A nanobody against ribosomal protein bS6

A lone tryptophan, the only one in the target, sat among the hydrophobic side chains and glutamates of a beta sheet. The target was the small ribosomal subunit protein bS6 from a Latescibacteria bacterium, and the binder was a 119-residue nanobody. All structures, and all judgments of whether binding rose, fell or held, were computed rather than measured.

Target sequence: MQRIYEMVVVLDPQLEDEGREAAIGRIKDLLSARGGEVLSVEHWGVRRLAYEIRKRRQGYYILFFFRADGSTIPEFERNLNMDDAVLRHLIIVSEENPTAQEAA

Starting nanobody: QVQLVESGGGLVQAGGSLRLSCGASGTTSKFYFRGWYRQASGKQRELVASIYSNGAINYADSVKGRFTISRDNAKNTVYLQMNSLKPEDTAVYYCKASQYDGLIKEYYWGQGTQVTVSS

Here is the predicted structure of the unmutated complex.
């Protein structure tokens, strides 16, 4: 069953524009390879981390909305955890799309 | 603490117009989502219109062409222009806003404003 997800990705803040676009591309490729699709990408820019990760006190935050089968999420997260560009991520089922908004 | 306050509701005749406002206070953080919902008596709350920080807009089919969502970022306010109102639009209208504090998702609801459309 496909659902709409929200994902916040925290990238290495030292990546240049090309490195960030490459990371976004890898994320898009991982999802499309498993029948998913990125619906939108919003860059939030550099922000402070709540705690230090790999000697970084800042991260580059990006918000994704994507469609995917829930069964594919665990492997997708494993790939994110292994990607050196990705410091942290959070994935949740989106409540703001039309189907997710029915029960407020 | 964040507070959302709706205003602009009231009684209007069918075919009329109203403009709802939703102001936000208690935060300097940018909301990535602002939306209007409505709940008619005895029914589930439904999304009416939404706008994302990147400018993407969505409308429920039942209001397309009649309602327009807009925002004023300087005032941290979102609006819903409601034209060609029908008795079926009668409901309590709520605004919702969503933000992330780091990796923690937070969202807020206003207390609602009544819109009544008489035939």
């Amino acid at each position: 069953m496909q659902r709409i997800y929200e994902m916040v990705v925290v990238l290495d803040p030292q990546l240049e524009d090309e490195g960030r676009e490459a990371a976004i591309g890898r994320i898009k490729d991982l999802l499309s390879a498993r029948g998913g699709e990125v619906l939108s990408v919003e860059h939030w820019g550099v922000r402070r981390l709540a705690y230090e990760i790999r000697k970084r006190r800042q991260g580059y935050y990006i918000l994704f909305f994507f469609r995917a089968d829930g069964s594919t999420i665990p492997e997708f997260e494993r790939n994110l955890n292994m990607d050196d560009a990705v410091l942290r991520h959070l994935i949740i089922v989106s409540e703001e799309n039309p189907t997710a908004q029915e029960a407020a | 603490q964040v507070q959302l306050v709706e205003s602009g509701g009231g009684l209007v005749q069918a075919g009329g117009s109203l403009r709802l406002s939703c102001g936000a206070s208690g935060t300097t953080s940018k909301f990535y989502f602002r939306g209007w919902y409505r709940q008619a008596s005895g029914k589930q709350r439904e999304l009416v219109a939404s706008i994302y920080s990147n400018g993407a807009i969505n409308y429920a089919d039942s209001v397309k062409g009649r309602f327009t969502i807009s925002r004023d970022n300087a005032k941290n306010t979102v609006y819903l222009q409601m034209n060609s109102l029908k008795p079926e639009d009668t409901a309590v209208y709520y605004c919702k806003a969503s933000q992330y504090d780091g990796l923690i998702k937070e969202y807020y609801w206003g207390q609602g404003t009544q819109v009544t459309v008489s035939s």

Numbering ran sequentially along each chain, without an antibody scheme. Each trial altered the template, meaning the best nanobody so far.

The first trial changed serine 53 to alanine in CDR2, where the serine hydrogen-bonded to the target's Glu42. The model suggested that this enhanced recognition, and the variant became the template. Ala53 only grazed Glu42, while the binder's Asn58 gained a hydrogen bond to the backbone of target Pro98. The serine's bond may have been worth less than letting the loop resettle.

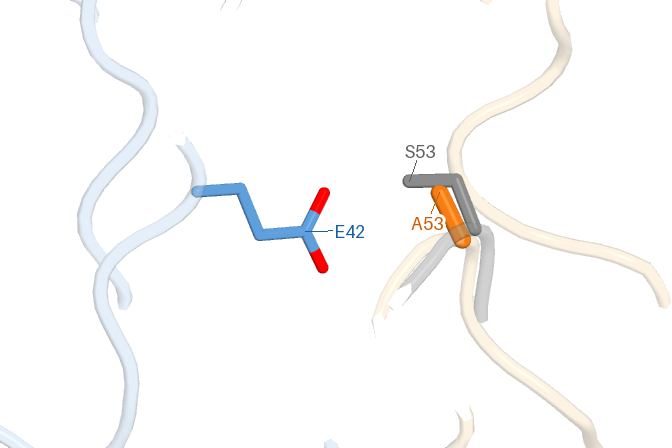
Serine 53 to alanine beside Glu42, with the old side chain gray, the new one orange and target residues blue. Only one of the repeated predictions is pictured each time, with dashes for its possible hydrogen bonds; the discussion ignores those that don't recur across predictions.

The second trial combined phenylalanine 33 to tryptophan in CDR1 with tyrosine 59 to glutamate in CDR2. Phe33 lay against the target's Glu96, and Tyr59 had no lasting contact. With both, the binder was predicted to bind far less tightly, and the template stood. No reliable pose emerged. The indole may have been too large, or the added charge unwelcome near an acidic surface.

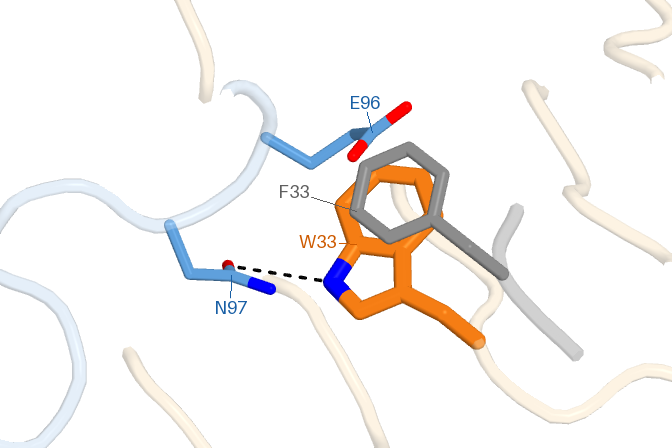
Phenylalanine 33 to tryptophan, with target Glu96 and Asn97.

The third trial changed asparagine 54 to phenylalanine in CDR2, where the asparagine brushed the target's Ser40 and Glu42. Predicted recognition was about equal to that of the template, which was kept. The ring packed against target Leu39, Ser40 and Phe65, but the pose shifted. The binder's Tyr52 gained a hydrogen bond to Ser94 and lost its packing on Glu96, while its Tyr32 lost bonds to Glu6 and Glu96. Gains and losses apparently cancelled.

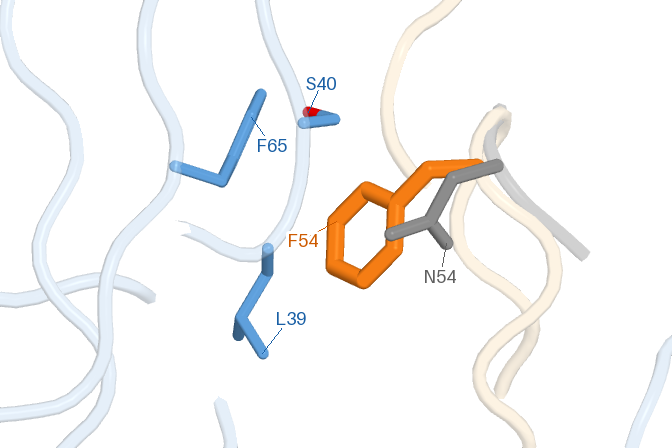
Asparagine 54 to phenylalanine near target Leu39, Ser40 and Phe65, with the old binder laid onto the new pose.

The fourth trial changed glycine 102 to aspartate in CDR3, where the glycine just reached the target's Val8 and Tyr61. When this entered the template, predicted binding weakened, so it was not adopted. Asp102 hydrogen-bonded to Tyr61 and formed a salt bridge with target Arg88, but the binder's Tyr52 lost its bond to the Glu96 backbone. A gain at one end of the interface may have strained the other.

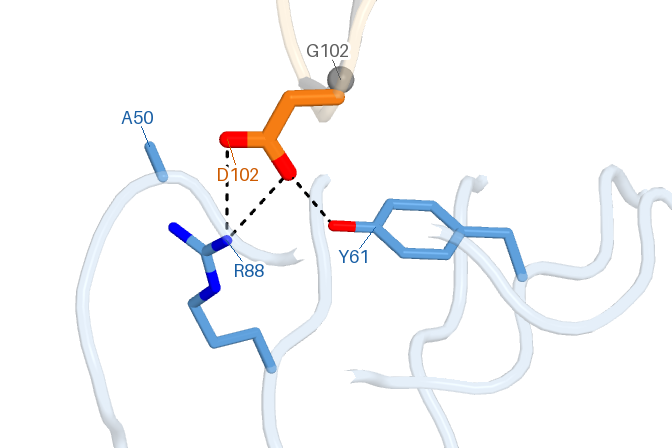
Glycine 102 to aspartate, with target Ala50, Tyr61 and Arg88.

The fifth trial changed leucine 103 to phenylalanine in CDR3, where the leucine nestled against the target's Val8, Arg88 and Leu90. The variant performed worse than the template in the model and was dropped. It could not be placed with confidence, perhaps because a rigid ring fitted this patch less well than a branched aliphatic chain.

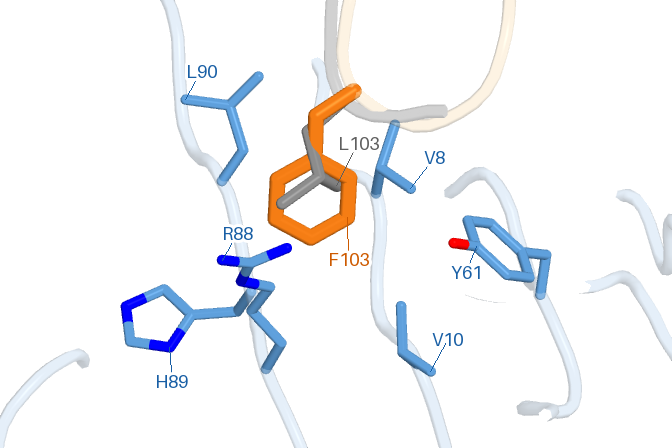
Leucine 103 to phenylalanine among target Val8, Val10, Tyr61, Arg88, His89 and Leu90.

The sixth trial paired phenylalanine 33 to tyrosine with tyrosine 52 to phenylalanine in CDR2. Phe33 rested on the target's Glu96, while Tyr52 packed along Glu96, Asn97 and Pro98 and hydrogen-bonded to the backbone of the first two. Computed binding was essentially unaffected, and the template stayed. Tyr33 kept its contact, and Phe52 kept its packing and added target Phe65, which may have offset the lost hydrogen bonds.

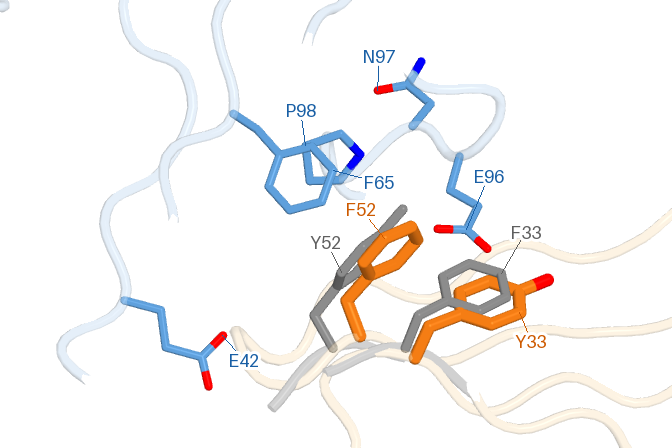
Tyrosine 52 to phenylalanine and phenylalanine 33 to tyrosine, with target Glu42, Phe65, Glu96, Asn97 and Pro98.

The seventh trial combined tyrosine 52 to glycine with tyrosine 100 to arginine in CDR3. Tyr52 lined the target's loop from Glu96 to Pro98, and Tyr100 hydrogen-bonded to its Glu6 and packed against Val8 and Trp44. The model suggested that the pair greatly hindered recognition, and neither was kept. There was no dependable pose. Removing two packed rings probably cost too much, though their shares could not be separated.

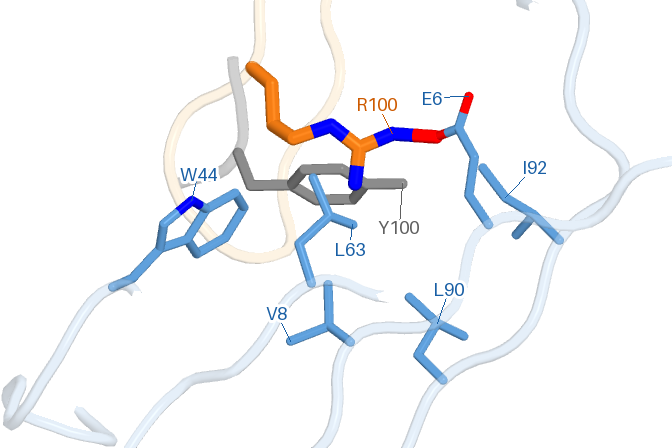
Tyrosine 100 to arginine among target Glu6, Val8, Trp44, Leu63, Leu90 and Ile92.

The eighth trial changed phenylalanine 33 to asparagine, replacing the ring that lay on the target's Glu96. The binder was predicted to bind far less tightly, leaving the template in place. No convincing complex formed, suggesting that a small amide could not supply the ring's packing surface.

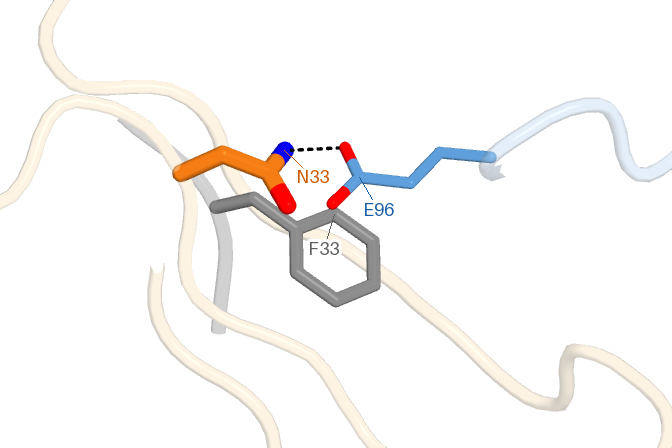
Phenylalanine 33 to asparagine beside target Glu96.

The ninth trial changed leucine 103 to tyrosine, at the contact with the target's Val8, Arg88 and Leu90. Predicted recognition was far poorer than in the template, and the variant was set aside. Its pose was again uncertain. The ring probably fitted poorly, as with phenylalanine, and a hydroxyl in a largely nonpolar patch may have added to the cost.

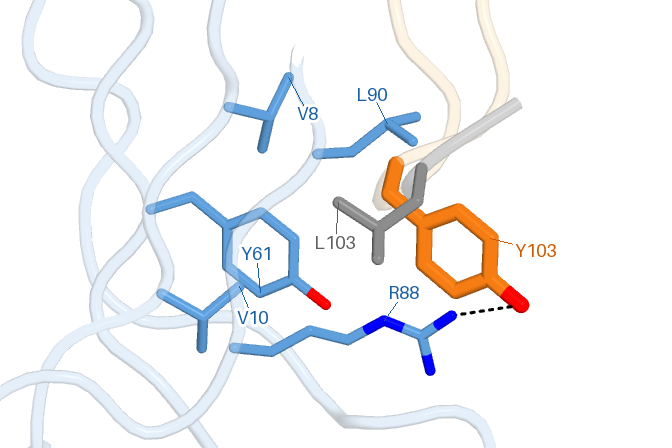
Leucine 103 to tyrosine among target Val8, Val10, Tyr61, Arg88 and Leu90.

The tenth trial joined tyrosine 52 to phenylalanine with glycine 102 to aspartate. Tyr52 packed on the target's Glu96 to Pro98 and bonded to that backbone, while Gly102 skimmed Val8 and Tyr61. When both were introduced, predicted binding improved, giving a new template. Phe52 packed on the same loop and Phe65, and Asp102 engaged target Ala50, Tyr61 and Arg88, although the binder's Asn58 lost its bond to Pro98. Neither substitution had helped in its earlier setting. Possibly phenylalanine, with no hydroxyl to satisfy, better tolerated the adjustment that the salt bridge required.

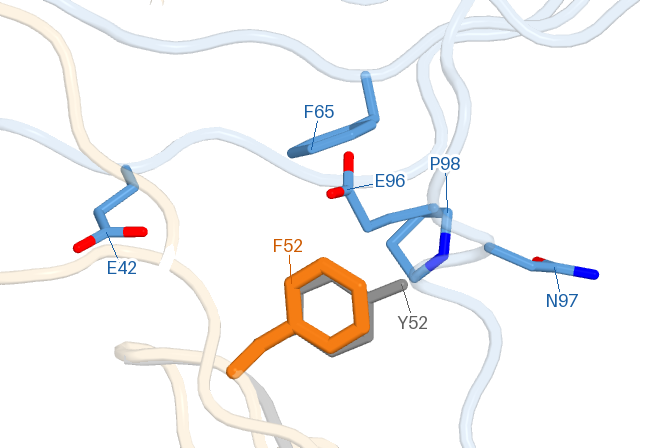
Tyrosine 52 to phenylalanine, with target Glu42, Phe65, Glu96, Asn97 and Pro98.

The eleventh trial changed tyrosine 100 to leucine. The tyrosine packed on the target's Glu6, Val8 and Trp44 and hydrogen-bonded to Glu6, while its backbone bonded to Arg47. The variant performed far worse in the model, and the template was retained. No trustworthy pose remained. Leucine was hydrophobic but had neither the flat ring nor the hydroxyl, and this spot probably needed one or both.

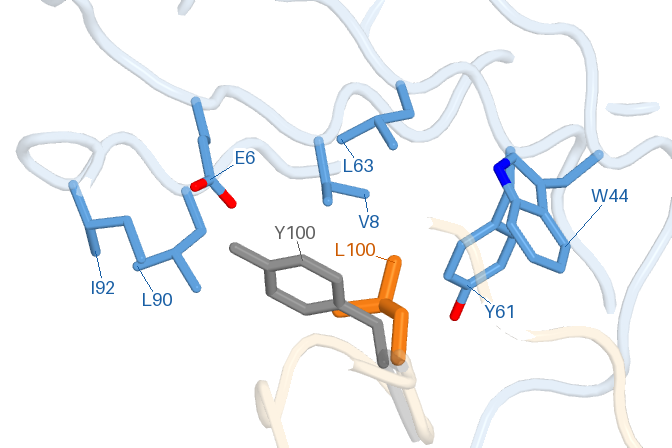
Tyrosine 100 to leucine among target Glu6, Val8, Trp44, Tyr61, Leu63, Leu90 and Ile92.

The twelfth trial combined glycine 55 to leucine with tyrosine 59 to alanine, both in CDR2. Gly55 had no persistent contact, and Tyr59 grazed the target's Gln101. Computed binding was about unchanged, so neither was carried forward. The binder's Tyr32 and Ala53 gained packing on Glu96 and Glu42 respectively, but neither new residue held the target, suggesting that both were peripheral.

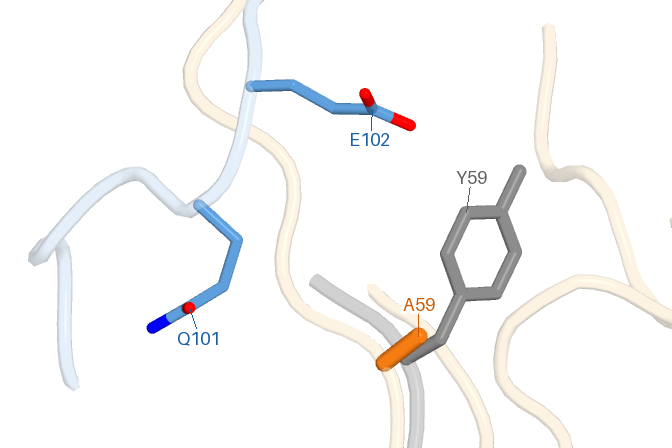
Tyrosine 59 to alanine near target Gln101 and Glu102.

The thirteenth trial paired alanine 56 to valine in CDR2 with serine 98 to asparagine in CDR3. Ala56 packed against the target's Ala100, and Ser98 hydrogen-bonded to its Glu96. The model suggested enhanced recognition, and this variant became the template. Val56 lightly touched target Pro98, and Asn98 kept the bond to Glu96. These contacts did not explain the gain, and neither substitution could be credited alone.

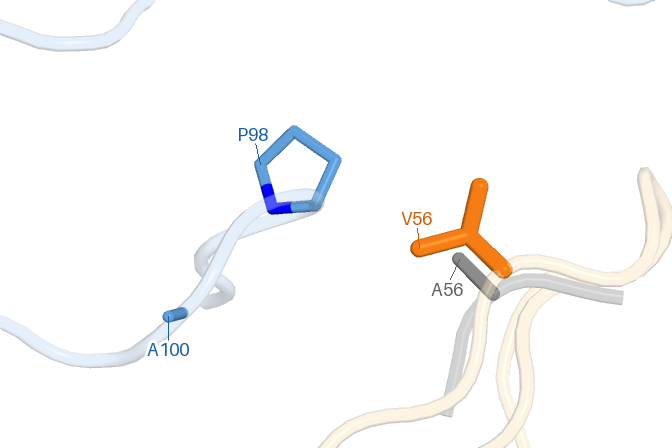
Alanine 56 to valine, with target Pro98 and Ala100.

The fourteenth trial combined lysine 30 to proline in CDR1 with glutamine 99 to leucine in CDR3. Neither original residue touched the target consistently. With both, predicted binding was far weaker, and the template stood. The model found no secure pose. Lost contacts could not account for this, but proline restricts the backbone, and either substitution might have distorted a binding loop.

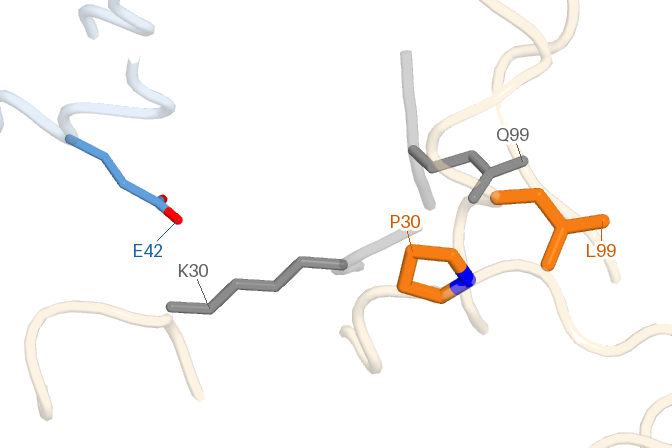
Lysine 30 to proline and glutamine 99 to leucine, with target Glu42 and the variant laid onto the earlier pose.

The fifteenth trial changed leucine 103 to lysine and tyrosine 107 to aspartate, both in CDR3. Leu103 sat on the target's Val8, Arg88 and Leu90, and Tyr107 hydrogen-bonded to its Glu95. Predicted recognition was far poorer, and both were discarded. Lys103 still packed on Arg88 and Leu90 but brought positive charge close to the arginine, while Asp107 put negative charge near Glu95. The binder's Lys96 gained a salt bridge to Glu95, and its Tyr100 lost the bond to Arg47. Repulsion at either site was a likely cause.

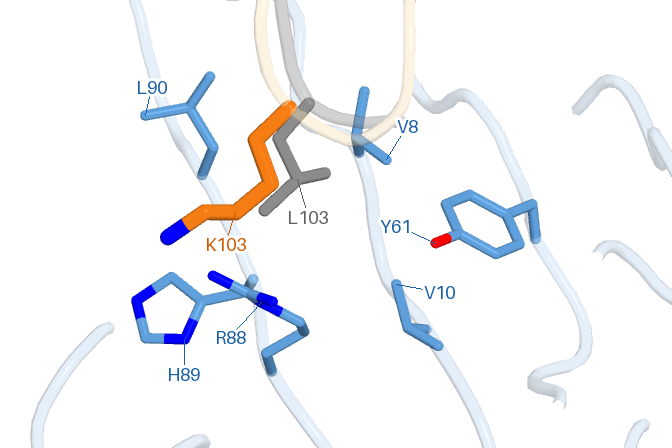
Leucine 103 to lysine among target Val8, Val10, Tyr61, Arg88, His89 and Leu90.

The sixteenth trial changed tyrosine 107 to valine, removing the hydroxyl that bonded to the target's Glu95. Predicted binding improved, and the variant became the template. Val107 made no steady contact, so the interface offered no explanation. Valine favors extended backbone and may have steadied the base of CDR3.

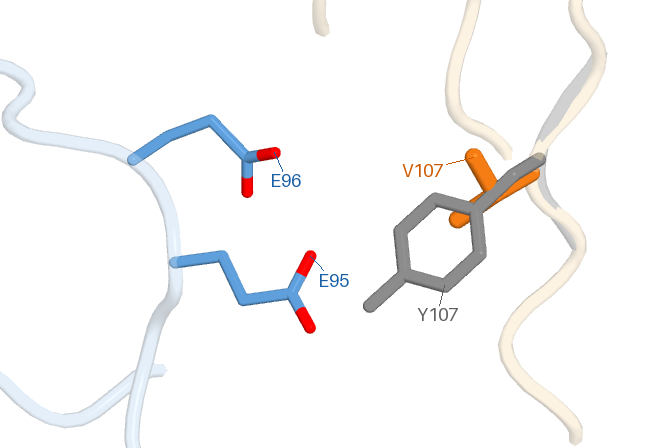
Tyrosine 107 to valine near target Glu95 and Glu96.

The seventeenth trial changed phenylalanine 33 to tyrosine on its own, at the contact with the target's Glu96. The variant performed on par with the template in the model and was not adopted. Tyr33 packed on Glu96 as before, suggesting that the ring mattered and the hydroxyl added little.

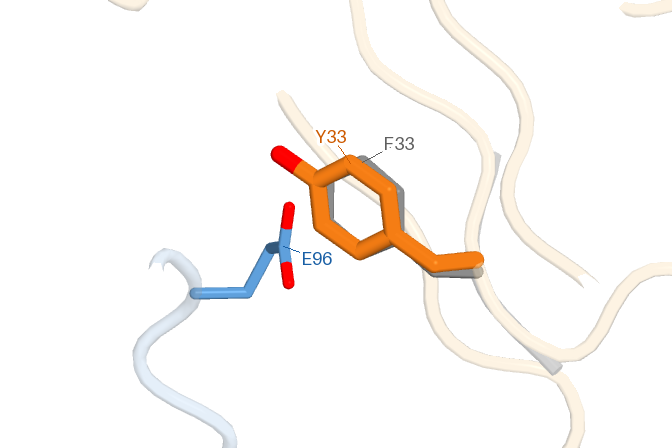
Phenylalanine 33 to tyrosine beside target Glu96.

The best design was the one from the sixteenth trial, carrying Phe52, Ala53, Val56, Asn98, Asp102 and Val107. It was predicted to bind far better than the starting nanobody, through a confidently modelled interface.

Final nanobody: QVQLVESGGGLVQAGGSLRLSCGASGTTSKFYFRGWYRQASGKQRELVASIFANGVINYADSVKGRFTISRDNAKNTVYLQMNSLKPEDTAVYYCKANQYDDLIKEVYWGQGTQVTVSS

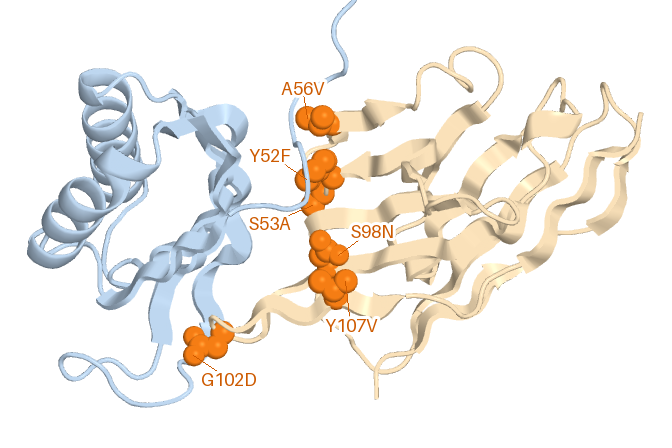
The whole final complex, with the target pale blue, the binder pale orange and side chains that differ from the start as orange spheres.

On the target's sheet, the predictions favored tyrosine at binder position 100, packed on Val8 and Trp44 and bonded to Glu6, and leucine at 103 against Val8, Arg88 and Leu90. Aspartate at 102 suited Arg88 and Tyr61, but helped only alongside phenylalanine at 52, which covered Phe65 and the loop from Glu96 to Pro98. The target's Glu96 took a phenylalanine or tyrosine ring at 33, a small hydrogen-bond donor at 98 and a salt bridge from Lys96. The binder's Lys105 bridged Glu6 and Glu96, and its Tyr32 bonded to Glu6 while packing on Trp44, Leu63 and Phe65, though neither they nor Lys96 were varied. Val56, Asn58, Tyr59 and Lys64 of the binder lined the target's tail as far as Gln101.

The predictions also favored alanine at 53 and valine at 107, even at the price of a hydrogen bond each. They argued against aromatic rings at 103 and against giving up the rings at 33 and 100 and, on the evidence of paired substitutions only, against proline at 30 with leucine at 99 and like charges beside the target's Arg88 and Glu95.